Engineer: The target is a bacterial DUF1579 domain-containing protein, and the site spans several strands and their neighbouring loops. The binder is a nanobody, numbered sequentially along its chain.

Target: MKGRHDFAFQTGEWQVRHRKLVRRLAGCRRWYEFGGTCRGWEVLGGAGNVDDHWLDDPGGAYAAATVRRADPATGLWTIWWMDQRFPGLAAPLEGRFEKGIGTFFGVDELEGQPIVMRFIWSRICANSARWEQAFSADGGTSWETNWVMDFARA

Starting binder: ELQLVESGGGLVQAGGSLTVSCAASGRNFSSYALGWSRQAPGKERELVAGIYPGGFAGYADSVKGRFTISRDNAKNTLYLQMNSLKPEDTAMYYCAAAKASPAETLFGIAWDYWGQGTQVTVSG

Predicted complex (target, then binder):
Amino acid sequence: MKGRHDFAFQTGEWQVRHRKLVRRLAGCRRWYEFGGTCRGWEVLGGAGNVDDHWLDDPGGAYAAATVRRADPATGLWTIWWMDQRFPGLAAPLEGRFEKGIGTFFGVDELEGQPIVMRFIWSRICANSARWEQAFSADGGTSWETNWVMDFARA
Amino acid sequence: ELQLVESGGGLVQAGGSLTVSCAASGRNFSSYALGWSRQAPGKERELVAGIYPGGFAGYADSVKGRFTISRDNAKNTLYLQMNSLKPEDTAMYYCAAAKASPAETLFGIAWDYWGQGTQVTVSG
């Protein structure tokens, strides 16, 4: 099955160092950092993955969860995020892993304007991994990274 | 679309308490992130407290432990309880609302809707 076990690396318990850009798509260069935890596991026999986060964000700590599922015919993953700050699911992202790097795209709005969102999973090792988010206001021509998670096994 | 009207400002003695309110009209109040910003004479506007649609709140360091933000979605109302007031809290206080995403930082929200403001003056 295509895509099976692509997120197996995330299984287990993690300490997560977060870095967030203070303001997005505004030329901001100010970042802040905080800690958190993550626990991940496979579902659907490895064609899916779930994680559960605690974020010690100084703007208000919160819990979050991610559900991920591969289409077994194509290997395309869909990713849904939810957290305690909001009552519903965020808009999904879609993508896949190639050569050990996962790249996922979605669409949303920022200040009423369409944006493209990008997730990248990279630097995947037995005991560490990196996730990052970027936004584009110009249809993917240029990107501003605004959130980085560095995972280290607990 | 939201329309926001603040009330409850006034003159208060240092060390005192005051509650300001923001009445909202329009649709989907419960889906907005909400905030209180203030602007003192000669200063830039600064967010002092914000609250997400889910009810989780964050505060500027300058007011942490003294101010409490809350929302009542049934009444379309946002509140700021201000305790242990200091002269440096003197400012025009503005209610604000925005659609926010999970990746947004509270203090990085670009606010879509603003009220007219209510003056809080702390003497002493």

Analyst: The structures are predictions, and the binding changes are a model's assessment of them rather than measurements. At the start, the binder's CDR2 lies against the target loop from Gln84 to Phe86. CDR3 shares that loop and also reaches target Val22, Arg24, Tyr32 and Gly59. Each design is compared with the parent sequence, meaning the best one so far.

Engineer: What does S101M in CDR3 do?

Analyst: Predicted affinity is lower. Ser101 only grazes target Arg85, Phe86 and Phe135. The methionine design has no reliable pose, so a lack of room is only a possible explanation.

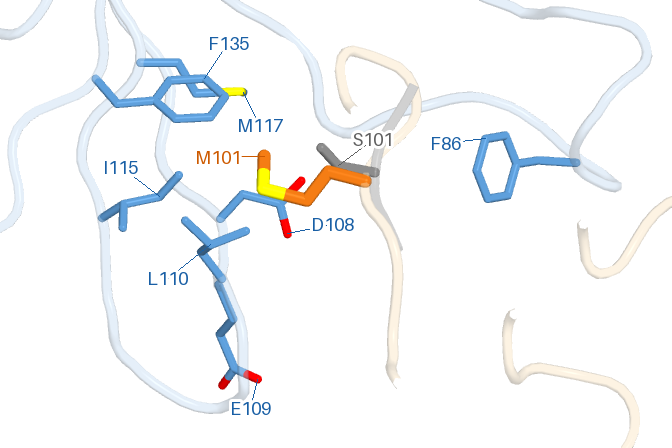
S101M near target Phe86, Met117 and Phe135, with the old side chain gray, the new one orange and target residues blue. Only one of the repeated predictions is pictured each time, with dashes for its possible hydrogen bonds; only those that persist from model to model count as bonds in the text.

Engineer: And S101R?

Analyst: The predicted effect is negative here too, and the pose is again uncertain. A hydrophobic and a charged replacement both lose to serine, which suggests that size matters. Ser101 stays.

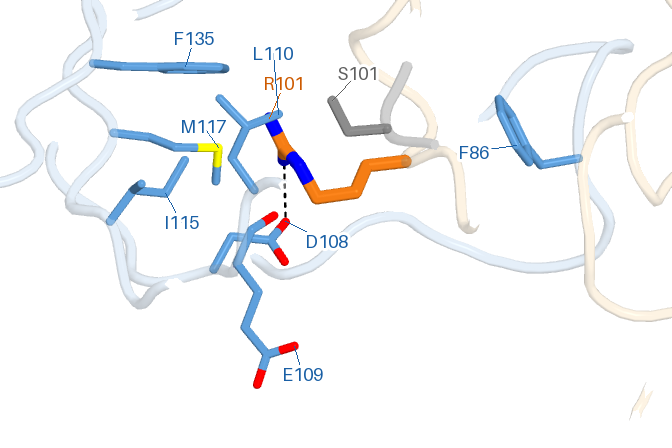
S101R, shown with target Phe86, Asp108 and Phe135.

Engineer: How about L106H, further along CDR3?

Analyst: That design has lower predicted affinity. Leu106 rests against target Gly59, where the absence of a side chain exposes the backbone. A polar ring may fit there less well, but histidine cannot be placed reliably enough to tell.

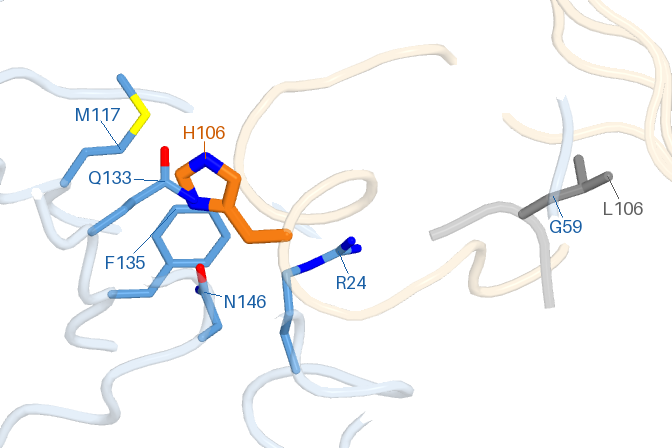
L106H laid onto the parent's pose, with target Arg24, Gly59 and Phe135 among the residues drawn.

Engineer: What if A57L in CDR2 is paired with F107P in CDR3?

Analyst: Together their predicted effect is negative. Ala57 skims target Gly59 and Gly60, while Phe107 lies against Gly59. Proline removes an aromatic ring and constrains the backbone, but the new pose is uncertain and neither mutation can be blamed alone.

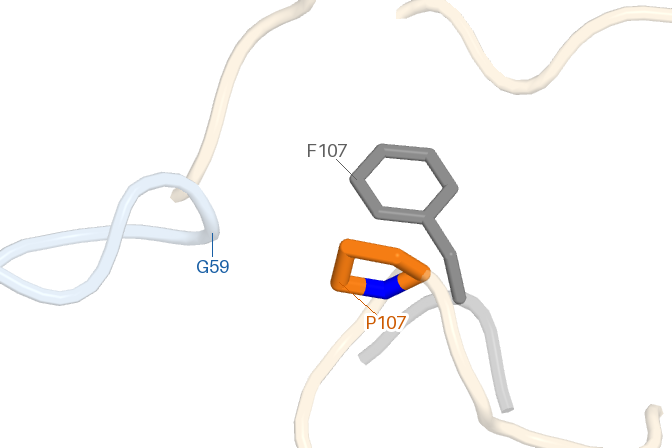
F107P beside target Gly59.

Engineer: What happens with A103H in CDR3?

Analyst: Predicted affinity is much higher. Alanine contacts target Trp147, whereas histidine sits against target Asp108, Met117 and Phe135. It also hydrogen-bonds to Asp108 and, through its backbone, to target Arg24. A ring with polar nitrogens plausibly suits this mix of hydrophobic surface and an acid.

Elsewhere, binder Tyr52 gains a hydrogen bond to target Arg85, and binder Phe56 gains contact with it. Binder Gly54 and Pro102 lose their backbone bonds to that arginine, and Pro53 leaves target Phe86. A103H joins the parent sequence.

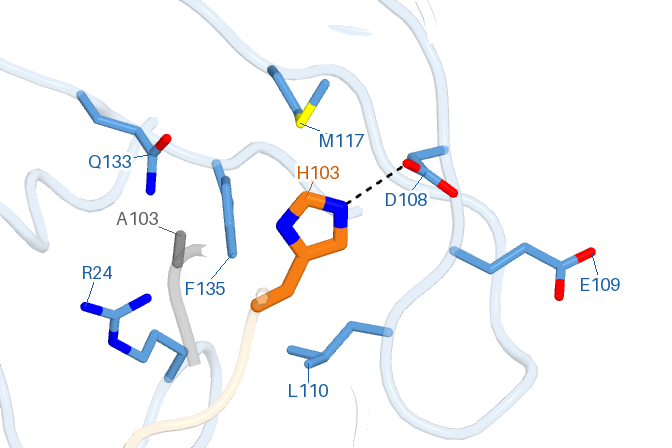
A103H among target Arg24, Asp108, Met117 and Phe135.

Engineer: On that background, what does L106S do?

Analyst: The predicted effect is strongly negative. Serine gives up leucine's packing against target Gly59 and only brushes target Tyr32, Asp57 and Arg85. The binder shifts, and despite some new contacts, its His103 loses target Asp108. A larger nonpolar residue at 106 may help keep CDR3 seated.

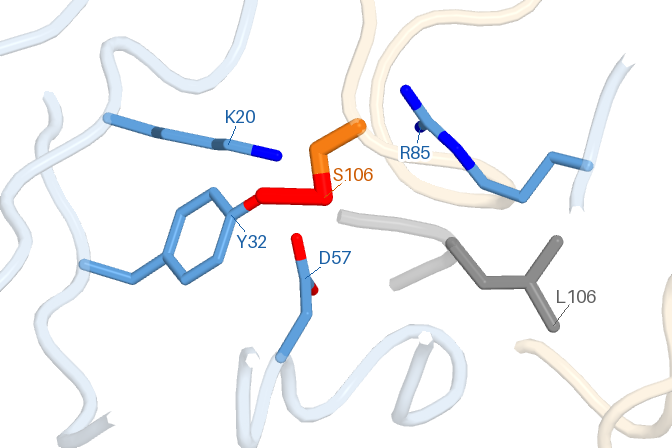
L106S with the old binder laid onto the new pose, near target Lys20, Tyr32, Asp57 and Arg85.

Engineer: And L106M with A110K, both in CDR3?

Analyst: This pair gives higher predicted affinity. Methionine preserves the contact with target Gly59. Ala110 scarcely reaches target Arg23 and Glu111, while lysine lies against Glu111. The opposite charges may help, although no salt bridge is modelled and the two contributions cannot be separated. Both mutations are carried forward.

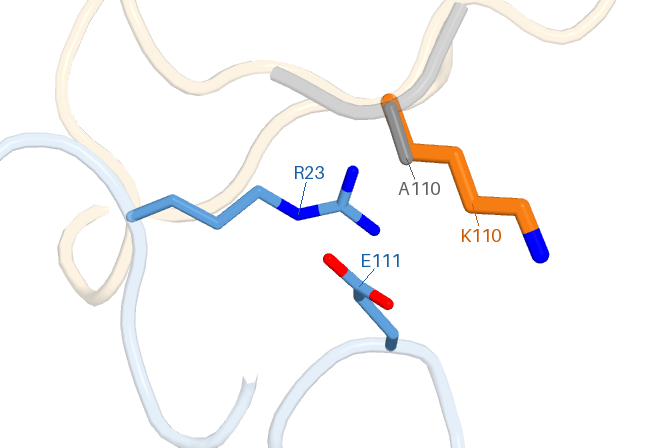
A110K beside target Arg23 and Glu111.

Engineer: What about F56V in CDR2?

Analyst: Its predicted effect is positive. Phenylalanine contacts target Gln84 and Arg85, and valine keeps both while adding Gly60 and Tyr62. Binder Gly54 and Pro102 recover their backbone bonds to Arg85, and Pro53 returns to target Phe86. The smaller side chain may let CDR2 settle closer.

In exchange, the binder loses hydrogen bonds from Tyr52 to target Arg85 and from Tyr59 to target Pro58, along with Phe107's contact with target Tyr32. Val56 enters the parent sequence.

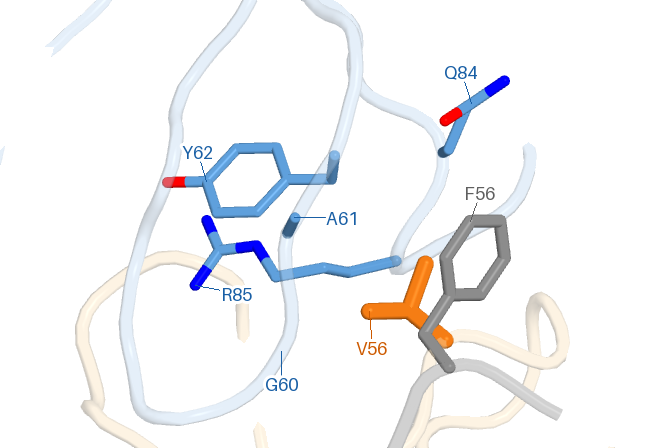
F56V among target Gly60, Tyr62, Gln84 and Arg85.

Engineer: How does G54R in CDR2 fare alongside M106I?

Analyst: Predicted affinity comes out lower. Arg54 keeps glycine's backbone bond to target Arg85 and adds packing from Arg85 to Pro87. Isoleucine still contacts target Gly59, and binder Phe107 gains target Pro58. However, binder Glu104 loses its backbone bond to Arg85. That loss, or having two arginines together, may outweigh the added contact, but neither mutation is isolated.

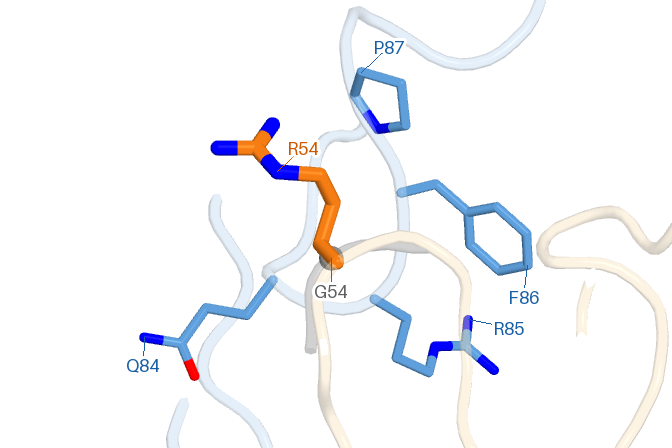
G54R beside target Gln84, Arg85, Phe86 and Pro87.

Engineer: And A57I by itself?

Analyst: Predicted affinity is essentially unchanged. Like alanine, isoleucine only skims target Gly59 and Gly60, so its extra bulk seems to find nothing to engage. The parent sequence keeps Ala57.

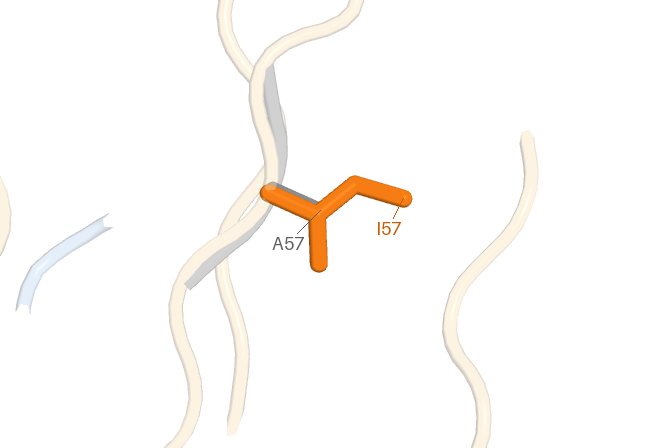
A57I, with no target residue close enough to draw.

Engineer: What comes of T105D with M106L in CDR3?

Analyst: The pair has a negative predicted effect. Thr105 hydrogen-bonds to the backbone of target Val22 and nestles against Val22 and Tyr32. Aspartate trades this for salt bridges to target Lys20, Arg24 and Arg85, but sits near the like-charged target Asp57. Leu106 hardly reaches target Gly59, and binder Glu104 loses its backbone bond to Arg85. The salt bridges may not repay the cost of stripping water from a charge, though either mutation could be responsible.

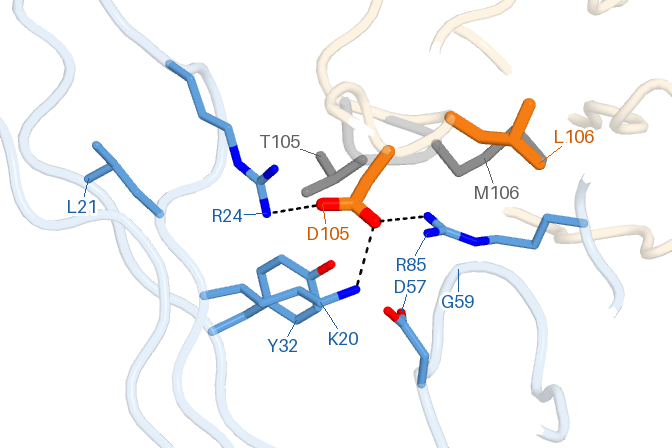
T105D and M106L with target Lys20, Arg24, Tyr32, Asp57, Gly59 and Arg85.

Engineer: What does P102E in CDR3 change?

Analyst: The predicted effect is about neutral. Glutamate retains proline's backbone bond to target Arg85 and its contact with Phe86, and adds target Ala90. The backbone may matter more here than the ring. Pro102 stays.

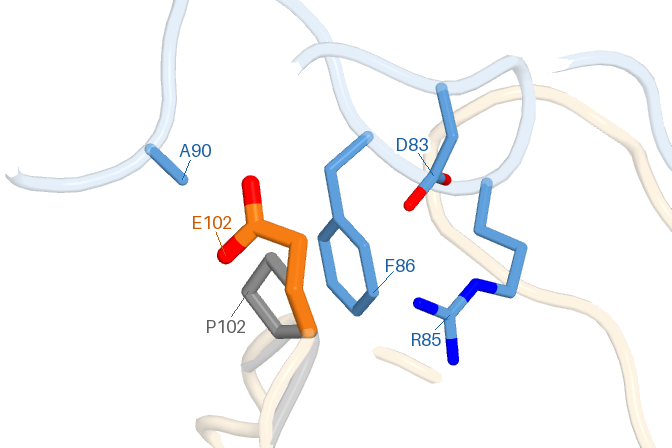
P102E near target Asp83, Arg85, Phe86 and Ala90.

Engineer: How about G108V in the same loop?

Analyst: Predicted affinity is far lower. Gly108 lightly touches target Val22, Arg23 and Glu111. Valine presses against Val22 and Arg23, but binder Thr105 loses its packing with Val22, and Glu104 its backbone bond to target Arg85. The added side chain seems to displace its neighbours.

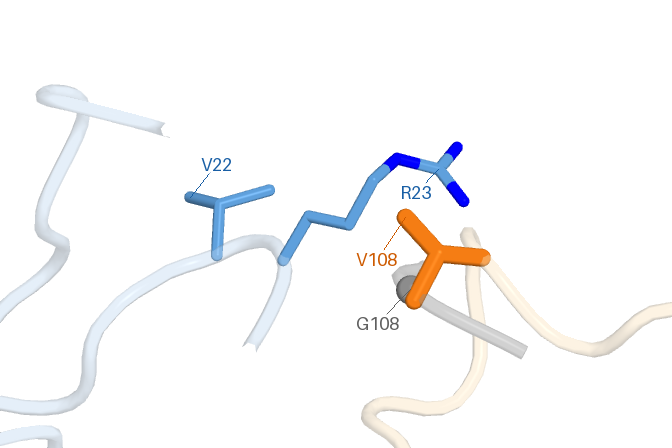
G108V beside target Val22 and Arg23.

Engineer: And Y52S with G55H in CDR2?

Analyst: For that design, the predicted effect is negative. Tyr52 lies against target Arg85 and Phe86. Serine still contacts Arg85 and hydrogen-bonds to its backbone, but loses Phe86. Gly55 grazes target Gln84, while histidine finds no stable partner. Losing either the aromatic ring or glycine's flexibility could explain the result.

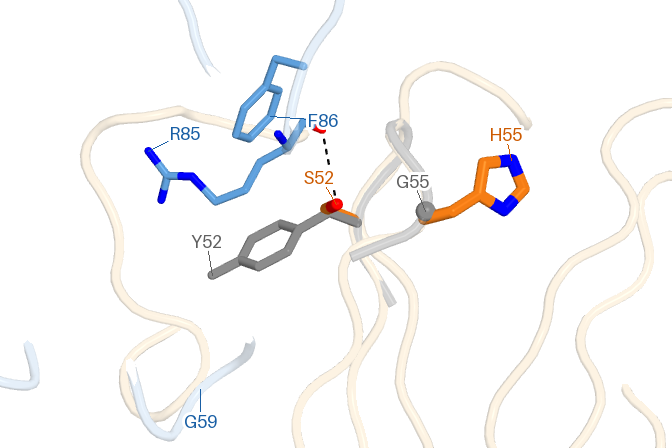
Y52S and G55H with target Gly59, Arg85 and Phe86.

Engineer: What does G108Y do?

Analyst: It has a large negative predicted effect. Tyrosine turns glycine's light touch into packing against target Val22 and Arg23, and binder Glu104 and Thr105 lose the same contacts as with valine. Two different shapes cause the same disruption, suggesting that the loop needs glycine's small size or backbone freedom.

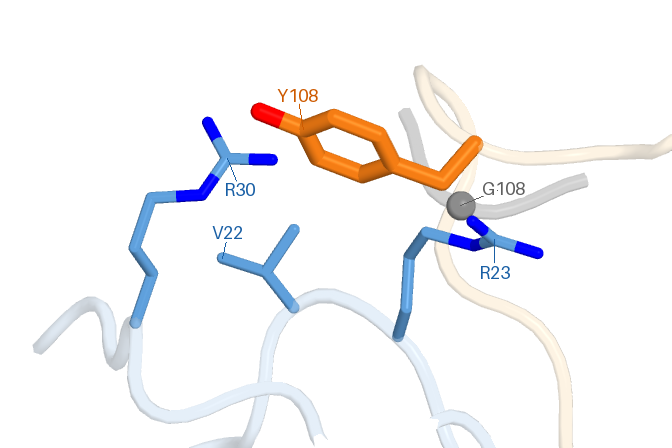
G108Y near target Val22, Arg23 and Arg30.

Engineer: Which design is best overall?

Analyst: The one carrying F56V, A103H, L106M and A110K. Its predicted affinity is far higher than the starting binder's, and its interface is modelled with confidence.

Its sequence is: ELQLVESGGGLVQAGGSLTVSCAASGRNFSSYALGWSRQAPGKERELVAGIYPGGVAGYADSVKGRFTISRDNAKNTLYLQMNSLKPEDTAMYYCAAAKASPHETMFGIKWDYWGQGTQVTVSG

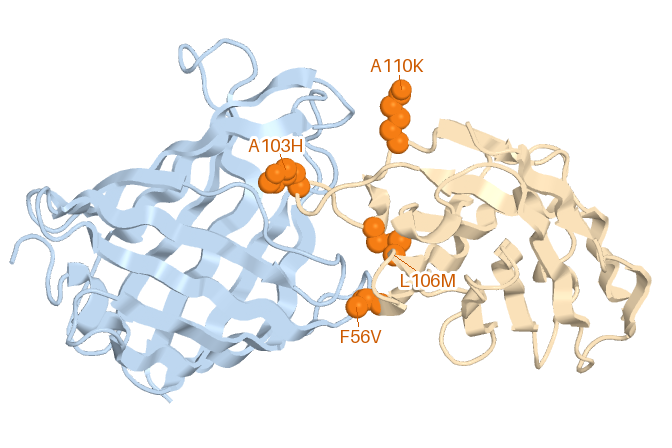
The whole final complex, with the target pale blue, the binder pale orange and side chains that differ from the start as orange spheres.

Engineer: So what does this target want from a binder?

Analyst: In CDR3, the predictions favor histidine at 103, bonding to target Asp108 beside Met117 and Phe135. They also favor a nonpolar side chain at 106 against target Gly59, with Met106 and Lys110 supported only as a pair. In CDR2, compact valine is preferred to phenylalanine at 56.

Target Arg85 is the hub, bonded by the backbones of binder Gly54, Pro102 and Glu104. Binder Tyr52, Thr105 and Phe107 look worth keeping, though that evidence comes from paired mutations. A57I and P102E are tolerated without gain.

The predictions disfavor long side chains at 101, polar ones at 106 and added bulk at 108. Extra packing or salt bridges bring no predicted benefit in the designs where binder Glu104 loses its backbone bond to target Arg85.